# A nanobody on the helical face of a *Bacillaceae* HD domain-containing protein

The target is the HD domain-containing protein from *Bacillaceae*, and the binder is a nanobody; residues in each are numbered sequentially along the chain shown.

Target sequence: MSVIQKAISFAAKAHKNQYRKSTDIPYITHPFAVGMLLQEAKCTDAVVAAGILHDTIEDTSTTFEELTEHFGVQIANLVRVASEHDKSLPWSQRKQHTIDMLKDAN

Starting nanobody sequence: EVKLVESGGGLVQPGGSLRLSCAASGSISNYLLMGWYRQTPGKQRDLVADINSNGRIRYGDSVKGRFTISRDNTKNTVYLQMNSLKPEDTAVYYCYGLSRSAAGYWGQGTQVTVSS

Predicted structure:
């Protein structure tokens, strides 16, 4: 299974019972869309996977150590760096900033 | 081309101190973060400490309060000051760098042994 496929499966399980604010839309649709935009931008598989995983540490019980075990130190640190930069922004800008940060890291 | 070179490892008694250095090729500002991981035989590499380009620092739970990470931009070097060393700190210590291009780099490792 590719690293992108593994990231999708992991994130879907991690966000299982989460929904987009005030809707019945599963939360996984957000990080999946981030991954699609990064793949369209021709980012590396590691960057695309990090985009799909970018909210798992902050919004689920997922730990950095768990991400490292499943995906390695490179992807786990890309997730952490993307998440830390995201918090300095208003909510409405966070999706685009996450994409820009991961594109620039690539 | 990218090279991280560790130094400063060795044998030390419990309660002692060591300072590790990691010299980076090129400018240290070209990294999103740099830091240290450690590994004992048969186990994965565990985070010891890192510092990102914004100066934010993270420590592993077992070293917090005893170890200090710092960087010197003029020497392109990251340091790990290890105080109050315990036998449990015995491991190979690896420098790690995540470049701004999202590539991860490891040093060769330096052995730290804490034993009487």

In this document, every structure and every effect on binding is inferred by computation, not observed in an experiment, so whether any of these designs really binds is unknown.

## CDR3 against Leu78 and Ala105

Step 1 combines two neighbouring CDR3 mutations, p.Ser101Asn and p.Ala102Tyr. The pair is predicted to be very harmful, and the starting design remains the running best. There, the binder's Ser101 and Ala102 both make backbone hydrogen bonds with the target's Ala105. Ala102 also packs on the target's Leu78 and Ala105, and its backbone bonds to Gln74. The double mutant has no reliable modelled pose, so the contacts cannot say which change is at fault.

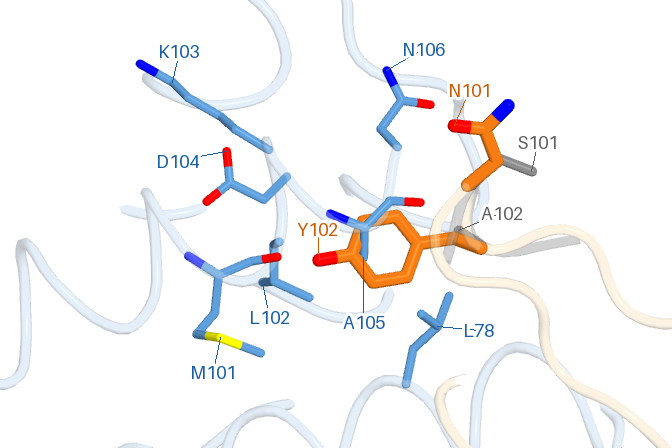
Close-up of p.Ala102Tyr and p.Ser101Asn laid onto the earlier pose, with old side chains gray, new ones orange and target residues, including Leu78, Leu102 and Ala105, blue. Here and below, any dashes link polar atoms that lie close in one sampled model; the text follows the consensus of the predictions, so the two can differ.

Step 2 makes the mutations p.Leu98Trp and p.Ala103Ser, again in CDR3. The predicted effect is strongly negative, and the running best is unchanged. In it, the binder's Leu98 packs on the target's Asn77 and Leu78, while Ala103 only brushes Gln74. Tryptophan is much larger than leucine and may not fit the same space, but the model gives no dependable placement to confirm this.

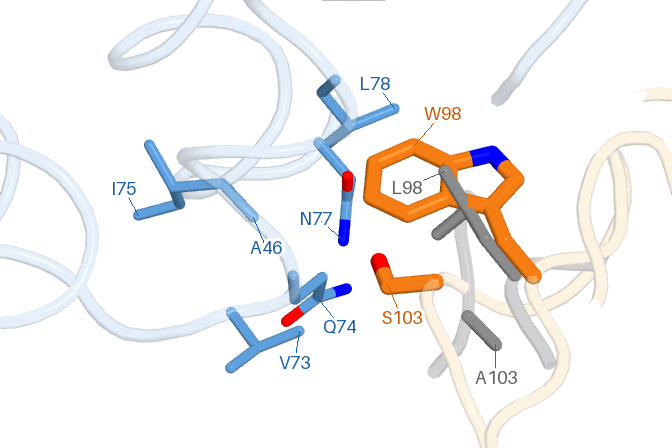
Close-up of p.Leu98Trp and p.Ala103Ser laid onto the earlier pose, near the target's Val73, Gln74, Asn77 and Leu78.

## CDR2 and CDR3 together

Step 3 pairs p.Asn52Met in CDR2 with p.Ala102Tyr in CDR3. The double mutant is expected to be a stronger binder and becomes the running best. Asn52 gives up a hydrogen bond to the target's Glu84, and Met52 instead packs on Arg80, Val81 and Glu84. Tyr102 keeps the backbone bond to Gln74 and the packing on Leu78, and adds contacts with Val47 and Lys95. The backbone bonds to Ala105 disappear. The larger nonpolar contact area probably outweighs those losses, though the two mutations cannot be credited separately.

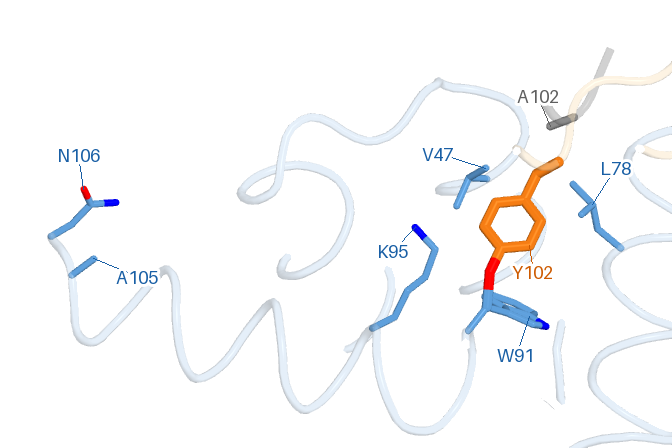
Close-up of p.Ala102Tyr with the target's Val47, Leu78, Lys95 and Ala105.

Step 4 changes three CDR3 residues: p.Tyr96Lys, p.Leu98Ile and p.Tyr102Arg. This triple mutant is expected to be a far weaker binder, so the design from step 3 is kept. Before the change, the binder's Tyr96 packs on the target's Val73, Leu98 on Asn77 and Leu78, and Tyr102 on Val47, Leu78 and Lys95. Two aromatic rings give way to charged chains that suit nonpolar neighbours less well, a likely part of the problem. The modelled pose is too uncertain to divide the blame.

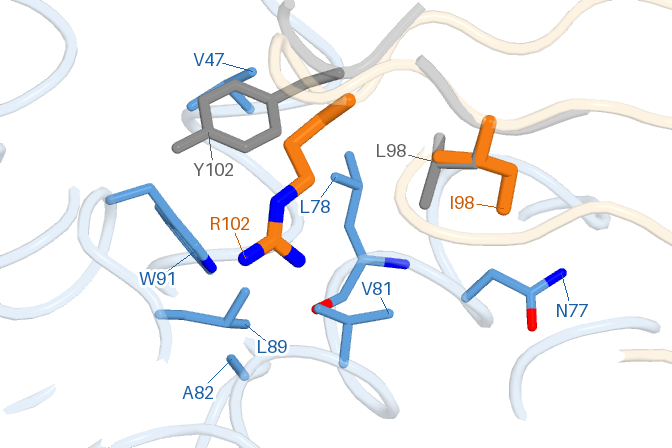
Close-up of p.Tyr102Arg and p.Leu98Ile laid onto the earlier pose, near the target's Val47, Asn77, Leu78 and Val81.

Step 5 tests p.Ser101Asn alone. It is predicted to be harmless, with about the same binding, and the running best does not change. Neither Ser101 nor Asn101 holds a lasting contact with the target here, which fits the flat result. Asn101 is therefore tolerated in this background, and Tyr102 is already part of it; why the two fail together in step 1 remains unexplained.

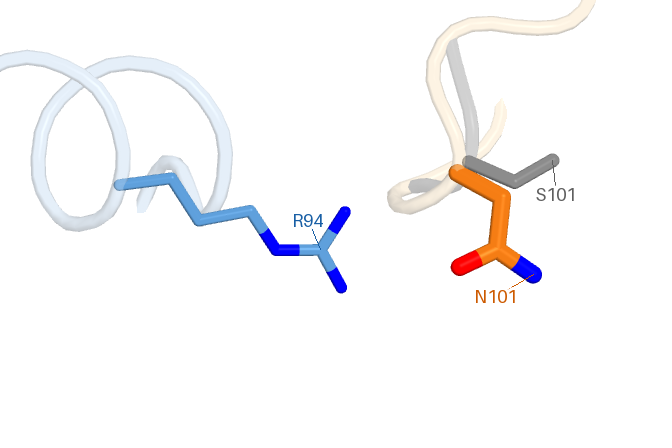
Close-up of p.Ser101Asn, with the target's Arg94 drawn.

## CDR2 beside Arg80 and Glu84

Step 6 is a single CDR2 mutation, p.Arg58Tyr. It is predicted to be helpful, and the mutant becomes the running best. The binder's Arg58 packs on the target's Phe64 and Arg80 and hydrogen-bonds to Asn77, but it also sets one positive charge close to another at Arg80. Tyr58 touches only Glu65 and Arg80, and lightly. Since contacts are lost overall, relief from charge repulsion is the likeliest source of the gain.

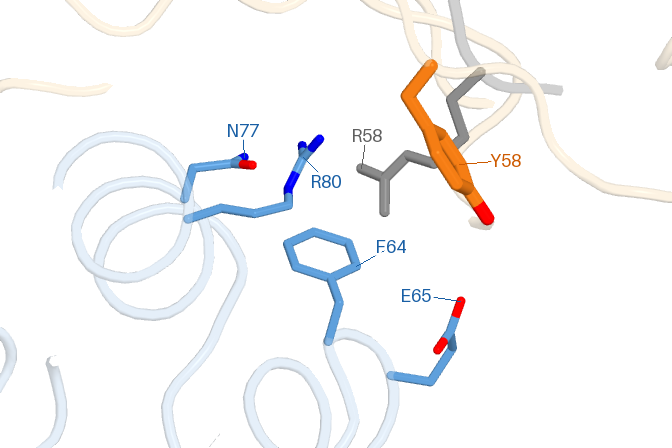
Close-up of p.Arg58Tyr with the target's Phe64, Glu65, Asn77 and Arg80.

Step 7 joins p.Asp50Tyr in CDR2 to p.Leu98Ile and p.Gly104Asn in CDR3. The predicted effect is strongly negative, and the running best stands. In that design, the binder's Asp50 forms a salt bridge with the target's Arg80, Leu98 packs on Asn77 and Leu78, and Gly104 grazes Gln74. Tyrosine has no negative charge to pair with Arg80, which may explain part of the loss. No trustworthy pose emerges to separate the three.

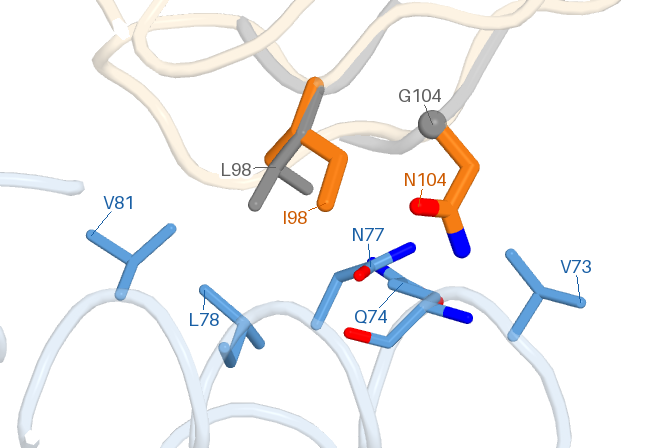
Close-up of p.Leu98Ile and p.Gly104Asn laid onto the earlier pose, near the target's Val73, Gln74, Asn77 and Leu78.

Step 8 makes p.Met52Leu and p.Tyr58Trp, both in CDR2. The pair is expected to be a weaker binder, and the step 6 design is carried forward. Met52 packs on the target's Arg80, Val81 and Glu84, whereas Leu52 keeps only Glu84. Trp58 makes only light contact, with Arg80 and Glu84, much as Tyr58 does with Glu65 and Arg80. The shorter reach of leucine is a plausible cause, but the mutations are not tested apart.

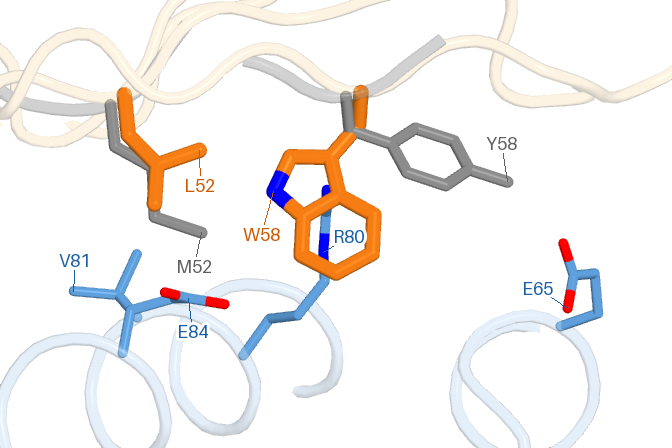
Close-up of p.Met52Leu and p.Tyr58Trp with the target's Glu65, Arg80, Val81 and Glu84.

## CDR3 and CDR1 along Val73, Asn77 and Leu78

Step 9 is p.Leu98Tyr alone. It is predicted to be very harmful, and the running best is retained. Tyr98 still packs on the target's Asn77 but exchanges Leu78 for Val81. Around it, the binder's Tyr58 and Tyr96 gain hydrogen bonds to Glu65 and Asn77, while Tyr37 loses its bond to Asn77, Tyr102 its packing on Val47, and Trp106 its packing on Val73. The bulkier, more polar tyrosine seems to disturb nonpolar packing beyond its own position, and the new hydrogen bonds do not compensate.

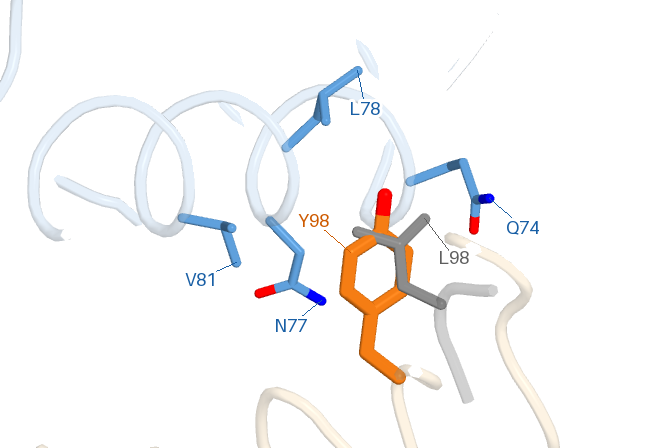
Close-up of p.Leu98Tyr with the target's Gln74, Asn77, Leu78 and Val81.

Step 10 brings three CDR3 mutations: p.Tyr96Trp, p.Tyr102Leu and p.Gly104Lys. Together they are expected to give a far weaker binder, leaving the running best in place. The binder's Tyr96 packs on the target's Val73, Tyr102 packs on Val47 and Leu78 with a backbone bond to Gln74, and Gly104 sits lightly against Gln74. Leucine offers less surface than tyrosine at 102, which may contribute. With the pose unresolved, the individual effects stay hidden.

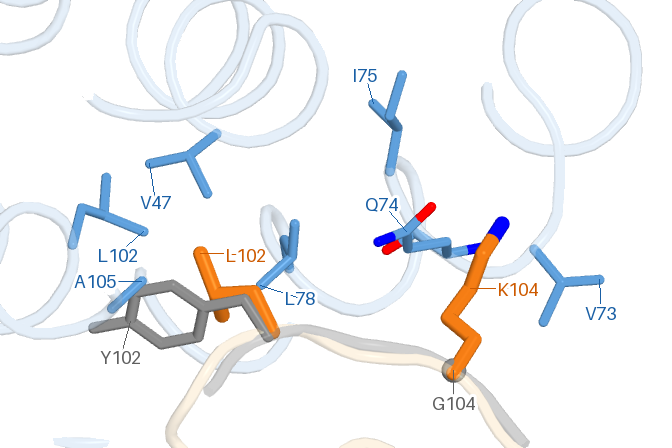
Close-up of p.Tyr102Leu and p.Gly104Lys laid onto the earlier pose, near the target's Val47, Gln74, Leu78 and Ala105.

Step 11 combines p.Leu33Ala in CDR1 with p.Tyr96Asn in CDR3. The predicted effect is strongly negative, and nothing is carried forward. In the running best, Leu33 packs on the target's Asn77 and Tyr96 on Val73. Both replacements are smaller, so lost packing is a reasonable inference, although the mutant's own contacts cannot be read with confidence.

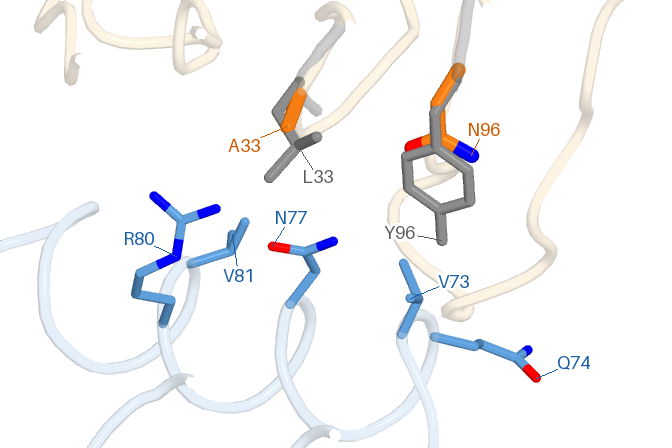
Close-up of p.Leu33Ala and p.Tyr96Asn laid onto the earlier pose, near the target's Val73, Gln74, Asn77 and Val81.

## The Arg80 salt bridge and the outer loop positions

Step 12 introduces p.Asp50Asn and p.Ser53Gly in CDR2. The pair is predicted to be very harmful, and the step 6 design stays ahead. Asp50 holds the salt bridge with the target's Arg80, while Ser53 has no lasting target contact. Asparagine is neutral and cannot keep that salt bridge, so p.Asp50Asn is the likelier culprit, but p.Ser53Gly is not cleared.

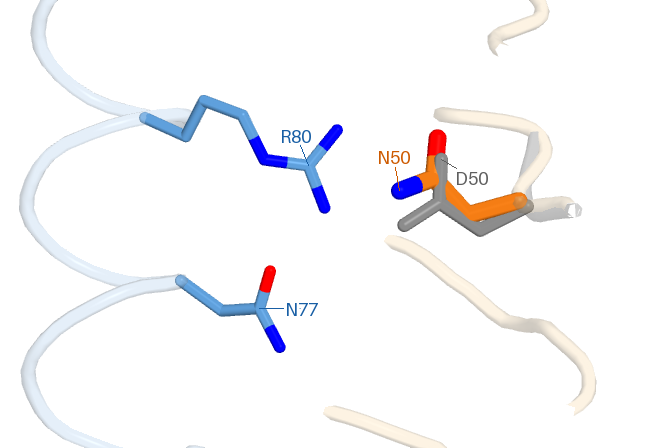
Close-up of p.Asp50Asn laid onto the earlier pose, with the target's Asn77 and Arg80.

Step 13 applies p.Ser53Ala in CDR2 with p.Ser101Asn and p.Gly104Asp in CDR3. The triple mutant is expected to be a stronger binder and becomes the running best. Ala53, like Ser53, stays clear of the target. Asn101 now lies lightly against Ala105 and Asn106, and Asp104 packs on Gln74, which Gly104 merely grazed. The added side chain at 104 may help, but the three mutations arrive together and none can be singled out.

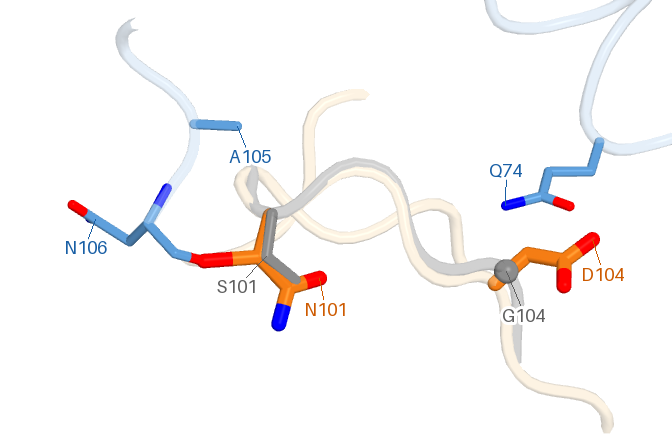
Close-up of p.Gly104Asp and p.Ser101Asn with the target's Gln74, Ala105 and Asn106.

## All three loops around the central helix

Step 14 makes p.Leu33Lys in CDR1, p.Asn54Leu in CDR2 and p.Tyr102Gln in CDR3. The predicted effect is strongly negative, and the step 13 design is kept. There, Leu33 packs on the target's Asn77 and Val81, and Asn54 lies loosely near Glu84. Tyr102 packs on Val47, Leu78 and Leu102, and its side chain hydrogen-bonds to the backbone of Met101 and Leu102. Glutamine lacks the aromatic ring for that packing, a probable cost. The mutant's placement is unreliable, so the shares are unknown.

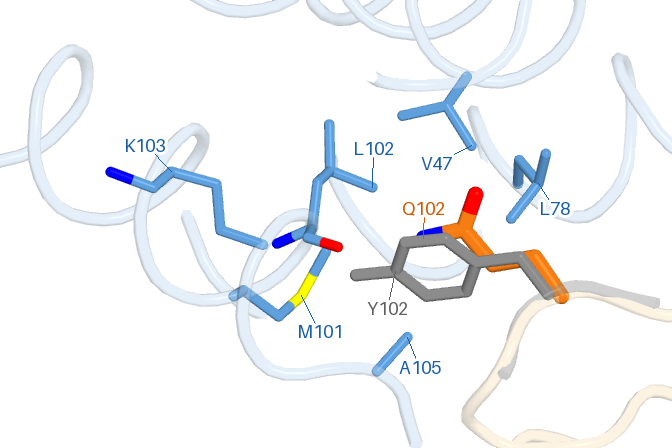
Close-up of p.Tyr102Gln laid onto the earlier pose, near the target's Val47, Leu78, Met101 and Leu102.

Step 15 pairs p.Tyr58Thr in CDR2 with p.Arg100Thr in CDR3. The change is predicted to be harmless, with no clear gain or loss, and the running best stays. Tyr58 touches the target's Glu65 and Arg80 lightly; Thr58 hydrogen-bonds to Arg80. Arg100 gives up only a faint contact with Ala105. Both residues at 58 are uncharged, which may be why they serve about equally well beside Arg80.

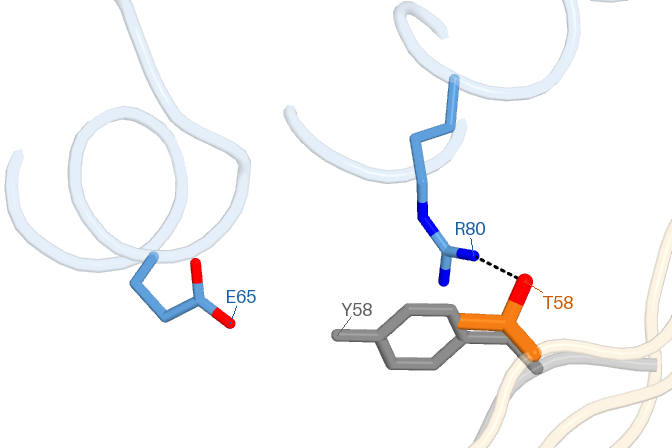
Close-up of p.Tyr58Thr with the target's Glu65 and Arg80.

Step 16 combines p.Leu98Gly and p.Tyr102Arg in CDR3. The double mutant is expected to be a far weaker binder and is not carried forward. Glycine has no side chain to replace Leu98's packing on the target's Asn77 and Leu78, a likely loss. Arginine also replaces the Tyr102 ring beside Val47, Leu78 and Leu102. No firm pose is available to weigh the two.

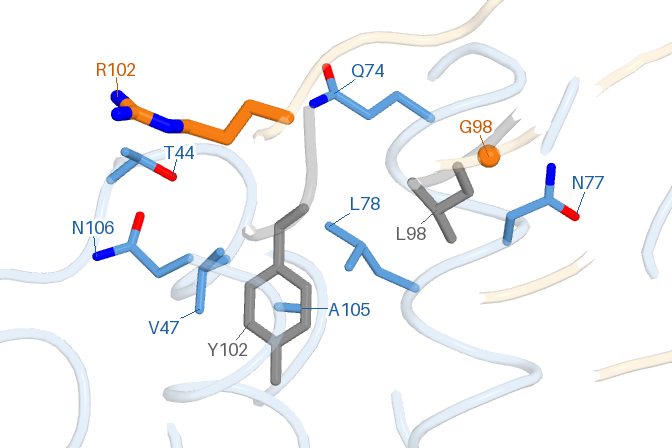
Close-up of p.Tyr102Arg and p.Leu98Gly with the target's Val47, Asn77, Leu78 and Ala105.

Step 17 joins p.Leu33Lys in CDR1 to p.Asp104Gln in CDR3. The pair is predicted to be very harmful, and the running best holds. The binder settles in a different pose: Lys33 hydrogen-bonds to the target's His85 and packs on it and Met101, while Gln104 moves from Gln74 to Val81. A charged lysine is probably a poor substitute for leucine beside Val81, though the shift may owe something to either mutation.

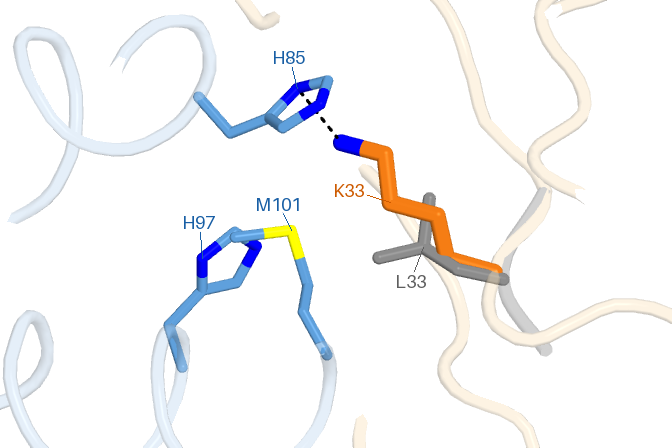
Close-up of p.Leu33Lys with the old binder laid onto the new pose, near the target's His85, His97 and Met101.

## The complete interface

The overall best is the design from step 13, predicted to bind far better than the start. It carries p.Asn52Met, p.Ser53Ala, p.Arg58Tyr, p.Ser101Asn, p.Ala102Tyr and p.Gly104Asp.

Final nanobody sequence: EVKLVESGGGLVQPGGSLRLSCAASGSISNYLLMGWYRQTPGKQRDLVADIMANGRIYYGDSVKGRFTISRDNTKNTVYLQMNSLKPEDTAVYYCYGLSRNYADYWGQGTQVTVSS

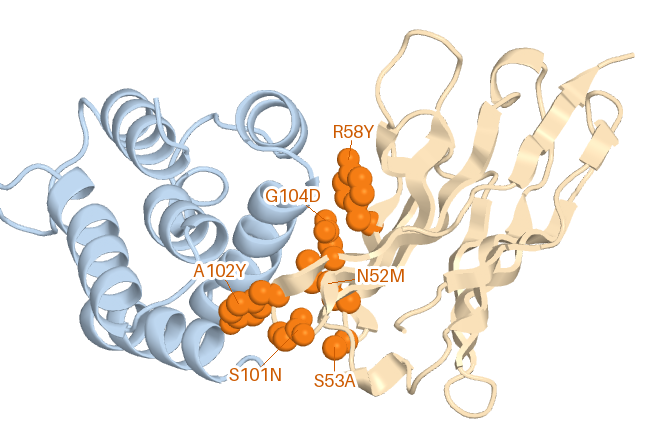
The whole final complex, with the target pale blue, the binder pale orange and the side chains that differ from the start shown as orange spheres.

## What this target wants from a binder

The predictions favor a nonpolar core framed by well-placed charge. At its centre, the binder's Leu98 meets the target's Asn77 and Leu78. Every replacement tried there accompanies a large predicted loss, and p.Leu98Tyr shows it alone, so leucine is the choice to keep. Leu33 on Asn77 and Val81, and Tyr96 on Val73, also look worth keeping, although their replacements were always tested in company.

At 102, the predictions favor tyrosine, which reaches Val47, Leu78 and Leu102; arginine, leucine and glutamine appear only in failing combinations. At 52, methionine looks better than leucine, again with a partner mutation clouding the comparison.

For charge, keep Asp50 opposite the target's Arg80, and avoid a positive side chain at 58. Tyrosine there is favored over arginine on its own evidence, and threonine seems equally acceptable. At 104, aspartate belongs to the best design, while asparagine, lysine and glutamine occur only in poor combinations, so its preference is suggestive rather than isolated. Position 101 is permissive: asparagine alone changes little.